The target is a TIR protein from Candidatus Collierbacteria.

Target sequence: MTNSGLILRNATSALHGKKVVNLRVAFVVAEFDRDVSDQLIWLFRENGIKCWTERDILPGSNHFGAIRRAYKEADFILVFLSKASVARSGEYQKYINLAIDASDEMPEGGIKLIPICLEQCEVPFSLQKFYSVAATQPDALLRLVLAWAKEWQRRHGADDWPDVVYQSVWE

Starting binder sequence: MREKLKKLASEVTKKAKKAFKKVKKEHPDDEDAFLEAYSEVLSDIIEENGVSESEKIVILAGLALRVFSIFFNYYFRGR

In silico complex, binder last:
Amino acid sequence: MTNSGLILRNATSALHGKKVVNLRVAFVVAEFDRDVSDQLIWLFRENGIKCWTERDILPGSNHFGAIRRAYKEADFILVFLSKASVARSGEYQKYINLAIDASDEMPEGGIKLIPICLEQCEVPFSLQKFYSVAATQPDALLRLVLAWAKEWQRRHGADDWPDVVYQSVWE
Amino acid sequence: MREKLKKLASEVTKKAKKAFKKVKKEHPDDEDAFLEAYSEVLSDIIEENGVSESEKIVILAGLALRVFSIFFNYYFRGR
Repeated sequence: MTNSGLILRNATSALHGKKVVNLRVAFVVAEFDRDVSDQLIWLFRENGIKCWTERDILPGSNHFGAIRRAYKEADFILVFLSKASVARSGEYQKYINLAIDASDEMPEGGIKLIPICLEQCEVPFSLQKFYSVAATQPDALLRLVLAWAKEWQRRHGADDWPDVVYQSVWE
Repeated sequence: MREKLKKLASEVTKKAKKAFKKVKKEHPDDEDAFLEAYSEVLSDIIEENGVSESEKIVILAGLALRVFSIFFNYYFRGR
């Protein structure tokens, strides 16, 4: 399915008139991890990545319906794990289940849900089928972006691998 | 956080360009070699600049976003 066109912006490509589409990433985060995830959202947004959390749900909308739509429409879903989050949660676990449902709708071999371990912790059984990323490793984000790029190329058939846009935050 | 990333940006860019240029010459299609060089550059910067454990994930992410286009140019566009 071609989404509404989310491509990581490349400043050089924009100057040559190429279409630029922002990557859309949904964040599944327990309250205990909100501080670190909000800083990551800030960083991603500064670099042209559209980030969604349940806090973006419009007043009056169907809460879980909005979450299901957002996870289906996202290019990728990041599920953040820590010792505190894996030991607890009601709503967080339901969000994880909705994220897994969205991931299961992918064609065979497709990548959508990526667990992010904020610290060494036991990955919940429901998520063990996904290859996780250890966020404290120096190459964690690069491994994440490589996975995104390879999956993007598979979905869209484009020679354009999305650049993670190095925007004004680097200046 | 933003100010810390700005202070580290020039250093990470310089080191990453040097490291990726060397890997491209010696191991042009070896993804693991690029990842190893990348990891080493970031580890050195974290250690040399006293990045605390509480800010490490965010600093690593910000520096990685900084160097991603450099990595892309050497690894993907050179394939």

All structures and outcomes described here are computed predictions rather than experimental measurements.

The first variant, L65->F + R77->K, seems to help predicted binding. On the binder's third helix, L65 lies against target L43, N47 and L141. Phenylalanine keeps these and reaches L15 and F44, suggesting that the ring fills this mostly hydrophobic pocket better. Binder S69 also gains a hydrogen bond to target H16. Loop position 77 makes no lasting contact either way, so F65 is the likelier contributor. This variant becomes the template.

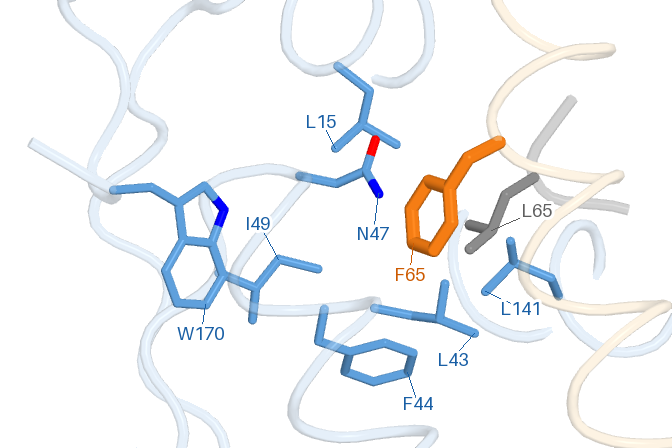
L65->F among target L15, L43, F44, N47 and L141, with the old side chain gray, the new one orange and target residues blue. Here and below, any dashes link polar atoms that lie close in one sampled model; a bond that most other predictions lack is treated as absent in the text.

F65->H + F71->Y is likely, relative to the template, very detrimental to binding. Histidine gives up the pocket contacts and only grazes target L15, plausibly because its polar ring suits these surroundings poorly. Further along the helix, binder F71 touches target L8 and T12, while tyrosine keeps only L8. The S69 hydrogen bond disappears too, and neither edit is kept.

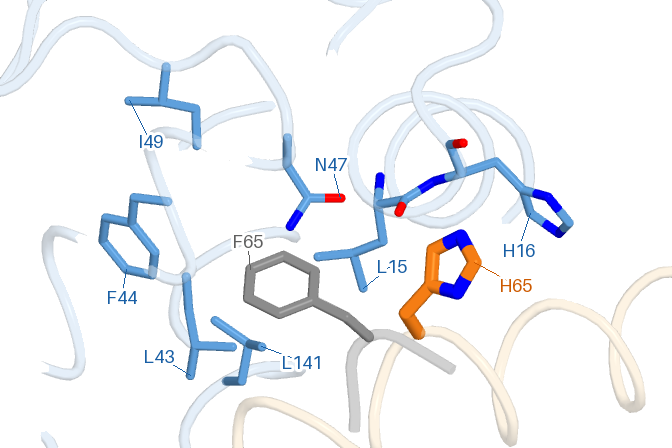
F65->H with target L15, H16, L43, F44 and L141.

If we introduce L35->N + F65->M, the prediction is much looser binding. Methionine retains target F44, N47 and L141 but loses L15 and L43, so a flexible hydrophobic chain may not substitute for the ring. On the binder's second helix, position 35 trades a nonpolar contact with target L8 for a polar amide beside L142. The S69 hydrogen bond is again lost, and the template stays.

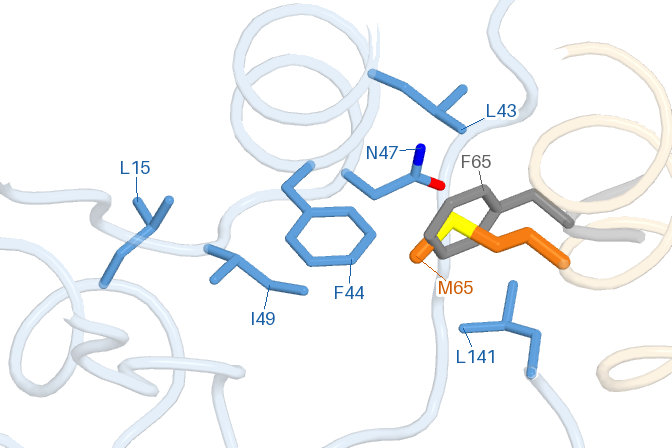
F65->M with target L15, L43, F44, N47 and L141.

R2->M + S43->V likely makes the binder far looser than the template. Methionine on the first helix still meets target W42, as arginine does, and valine on the second sits closer to target P138 than serine. Elsewhere, binder L5 leaves target W42 and binder K56 leaves target T136. These modest changes do not explain so large a drop. Both edits are discarded.

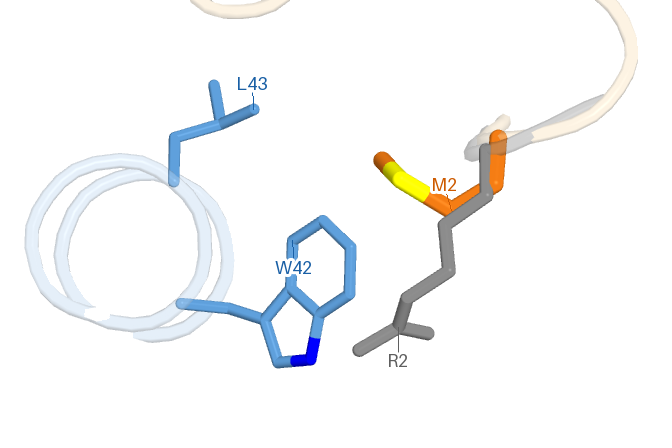
R2->M beside target W42 and L43.

The I57->P + F68->V form is predicted to grip the target more tightly. Near the start of the third helix, where proline is usually tolerated, P57 keeps isoleucine's contacts with target L118, A135 and T136 but releases L40, which binder V58 picks up. Position 68 goes from touching target L15, L141, L142 and V145 to touching T12 and L15. Binder L60 also gains target Q137. Smaller side chains may let the helix seat better, though neither edit is tested alone. This is the new template.

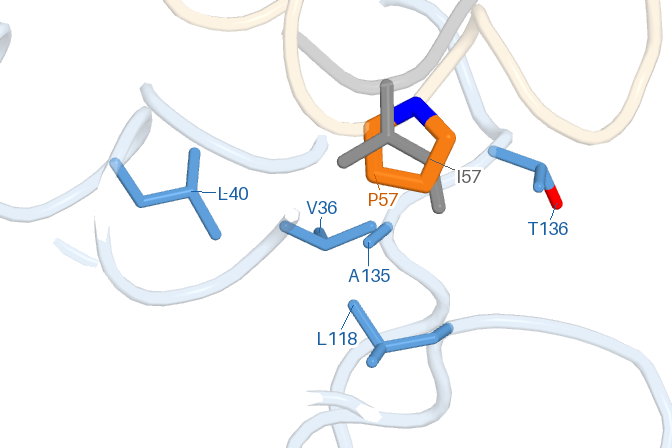
I57->P with target V36, L40, L118, A135 and T136.

The L42->F + A61->F change seems to hurt predicted binding badly. Binder A61 only brushes target L40, L43 and L141, whereas phenylalanine reaches in among L40, F44, A135, A140, L141 and L144. Binder position 42, on the second helix, touches target P138 with either side chain. However, the binder shifts, with F65 losing target L15 and V68 losing T12. One ring or both may be hard to accommodate, and the pair is not adopted.

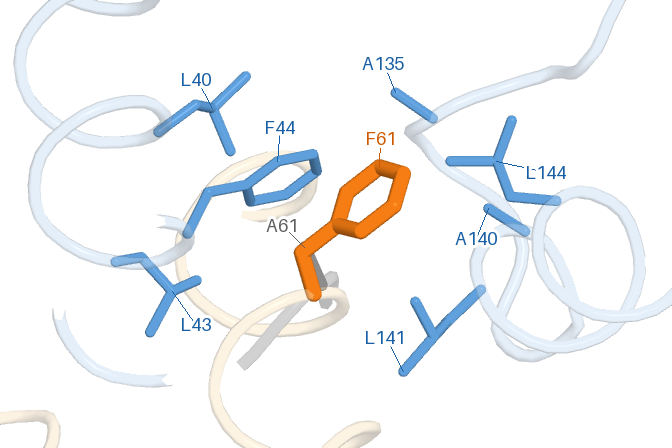
A61->F with target L40, F44, A135, A140, L141 and L144.

R2->Y + L42->R + F71->W is likely to be severely detrimental to binding. In the template, these binder positions meet target W42, P138, and L8 with T12, respectively. The variant cannot be placed reliably, so its contacts are unknown. A charge against P138 or extra bulk at 71 could be responsible. The template is unchanged.

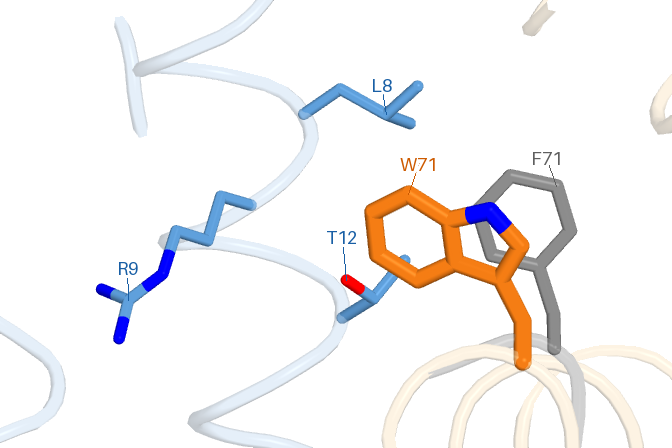
F71->W near target L8, R9 and T12, with the variant overlaid on the template's pose.

With L5->D + G62->D + A64->R, we should expect far looser binding. Binder L5 skims target W42 and L43, G62 skims L43, and A64 rests against L141. All become charged beside nonpolar surface, where shedding water would be costly, and the small residues at 62 and 64 also grow. No dependable binding arrangement emerges to test that reading, and none of the edits is kept.

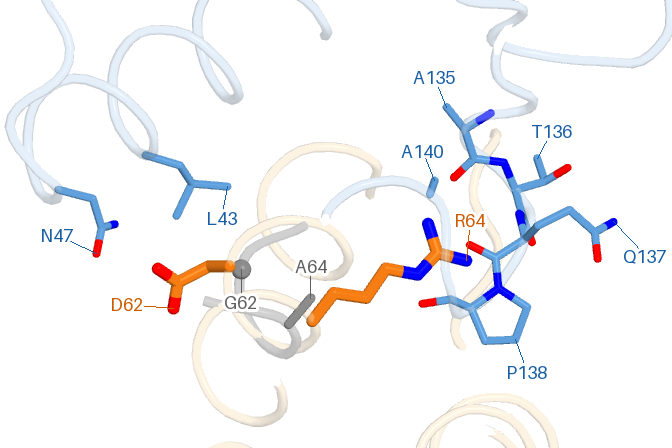
G62->D and A64->R near target L43, N47 and A135 through P138, with the variant overlaid on the template's pose.

S43->V + F65->V likely makes the binder looser than the template. Binder position 43 stays marginal to target P138. Valine at 65 keeps target N47 and meets V145 but abandons L15, L43, F44, I49 and L141, apparently too short to fill the pocket. The binder moves, bringing its first helix against target W170 and taking its E31 and L35 off target L8. The template stands.

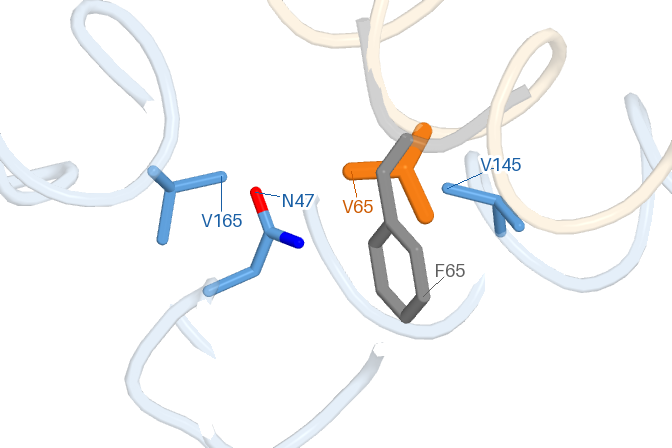
F65->V with target N47, V145 and V165, with the template overlaid on the variant's pose.

The A9->K + S39->A + A61->F form is expected to grip the target more tightly. Binder position 9 goes from no stable contact to a glancing approach to target E46, while 39 stays at the edge of target P138 and leaves D139. F61 turns alanine's faint contacts into packing against target L40, F44, A135, A140 and L141, although binder V58 loses L40. Filling this hydrophobic hollow is the likeliest benefit. That suggests the earlier loss with F61 came from L42->F or from pairing the rings, though the accompanying edits here may also matter. All three edits join the template.

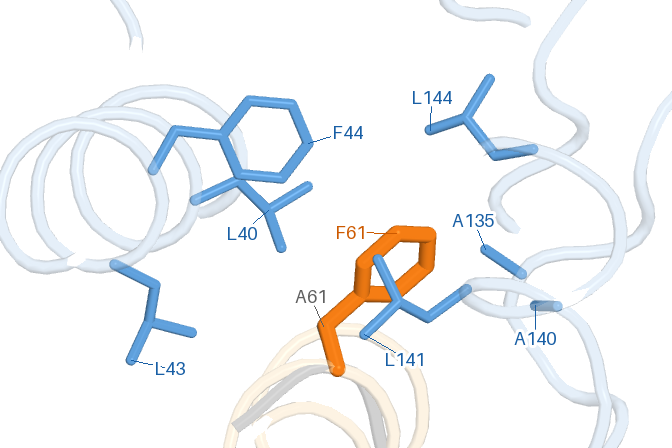
A61->F with target L40, L43, F44, A135, A140 and L141.

The P57->I + F76->V change seems to hurt predicted binding. Restoring isoleucine recovers target L40, but binder L60 loses target Q137 and F65 loses L15. At the far end of the third helix, binder F76 covers target M1, L8 and R9, while valine reaches only R9. Either poorer seating or the smaller side chain at 76 could account for the decline. Neither edit carries forward.

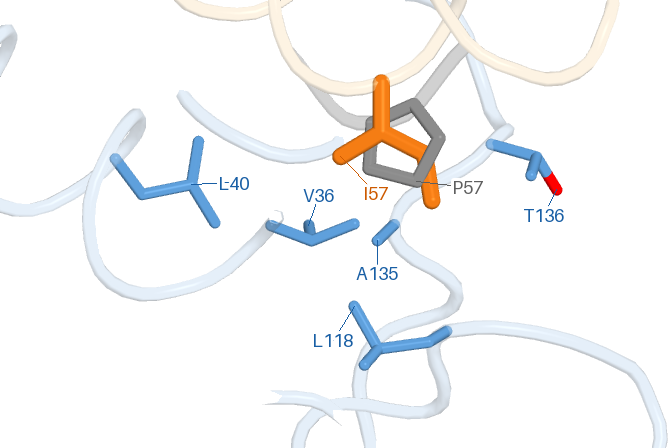
P57->I with target V36, L40, L118, A135 and T136.

Y38->V + G62->L is likely, compared with the template, highly detrimental to binding. Valine on the second helix still touches target L142, as tyrosine does. Leucine replaces glycine's slight contact with target L43 by fuller contact with L43 and W170, yet the binder shifts and its E31 and L35 leave target L8. A new salt bridge from E31 to target K150 does not appear to compensate. Position 62 may have little room for a side chain, and the template is retained.

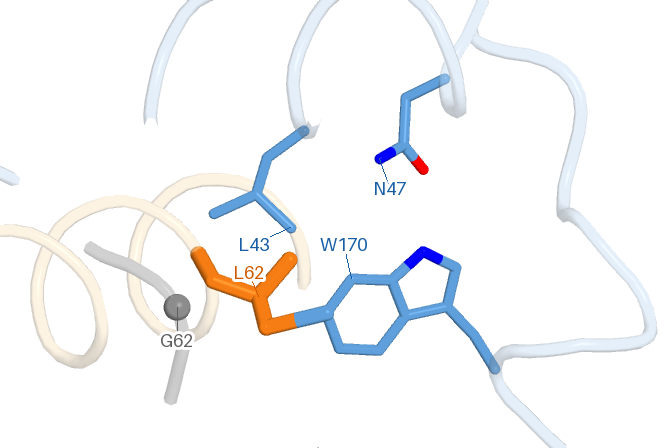
G62->L with target L43, N47 and W170.

If we introduce L60->V + F72->Y, predicted binding holds about steady. Binder L60 spans target T136, Q137 and P138, while valine keeps only T136. Binder F72 lies along target R9, T12, S13 and H16, and tyrosine keeps T12 and H16. Binder L5 gains target W42 and E31 moves from target L8 to G5 and R9, perhaps offsetting these losses. With no clear gain, the template stays.

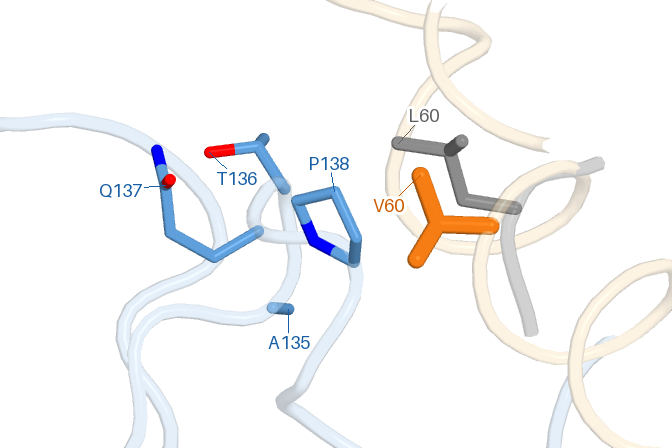
L60->V beside target A135, T136, Q137 and P138.

L42->K + E53->I likely makes the binder much looser than the template. Binder L42 loses the nonpolar side chain that meets target P138, and E53, on the third helix at the fringe of target T136, loses its charge. The variant's placement is too uncertain to read contacts from. As with arginine, a charge at 42 is a plausible cause, but it is not isolated. Both edits are dropped.

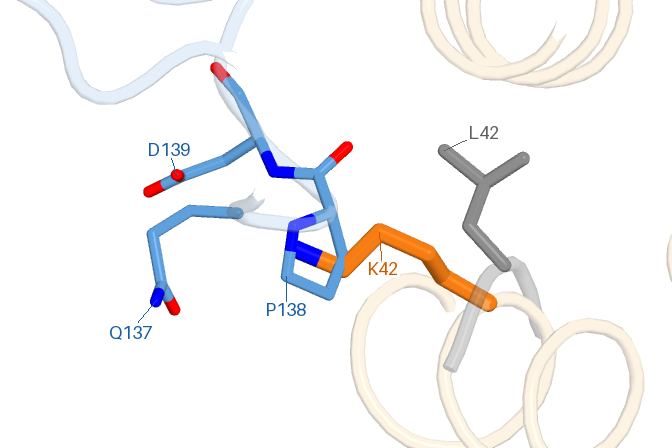
L42->K near target Q137, P138 and D139, with the variant overlaid on the template's pose.

The R2->L + L42->I form is predicted to grip the target less tightly. Leucine at 2 keeps arginine's contact with target W42, adds Q39 and L43, and makes a backbone hydrogen bond to Q39. Isoleucine at 42 still meets target P138, but binder L60 loses it. The added contacts bring no net gain, possibly because the branched isoleucine disturbs packing around P138. The template is kept.

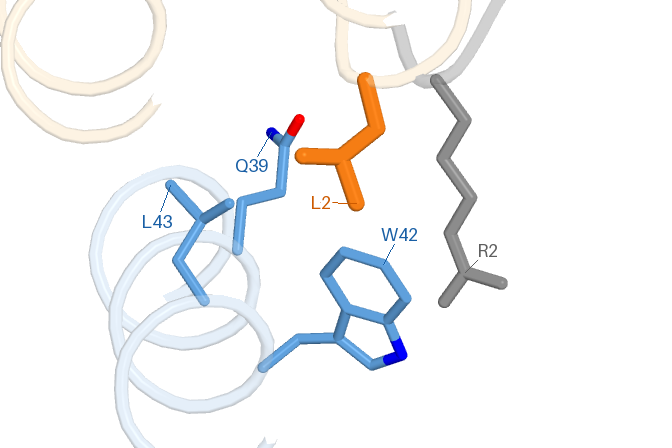
R2->L with target Q39, W42 and L43.

The best design overall carries A9->K + S39->A + I57->P + A61->F + L65->F + F68->V + R77->K. It is predicted to bind far better than the starting design, with a confidently modelled interface.

Final binder sequence: MREKLKKLKSEVTKKAKKAFKKVKKEHPDDEDAFLEAYAEVLSDIIEENGVSESEKPVILFGLAFRVVSIFFNYYFKGR

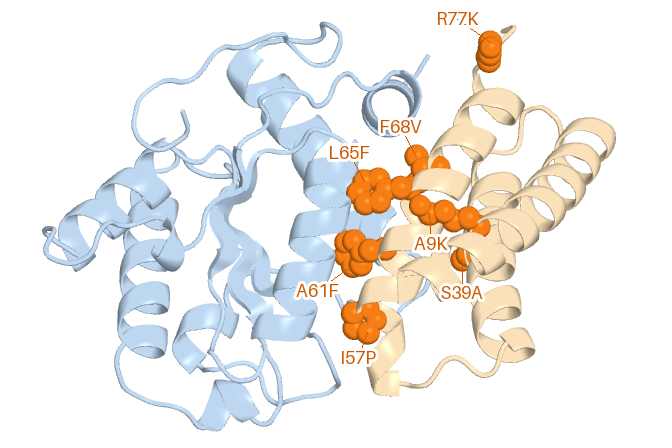
The final complex, with the target pale blue, the binder pale orange and side chains that differ from the start as orange spheres.

The predictions favor a largely hydrophobic interface carried by the binder's third helix. At its center, they favor phenylalanine at 61, facing target L40, F44, A135, A140 and L141, and at 65, facing L15, L43, F44, N47 and L141. Around these, they favor compact residues: P57 against target L118, A135 and T136, G62 near L43, A64 against L141, and V68 against T12 and L15. Binder F71, F72 and F76 cover the target's N-terminal stretch, while S69 and N73 hydrogen-bond to target H16. Positions 60 and 72 appear to tolerate conservative changes.

On the other helices, the predictions favor keeping R2 by target W42, L35 by L8, Y38 by L142 and L42 by P138. They disfavor histidine, methionine or valine at 65, larger side chains at 62 and 71, new charges facing nonpolar surface, and every replacement tried for L42. Because the edits always come in groups, these preferences are inferences, and added contacts at one position do not by themselves signal better predicted binding.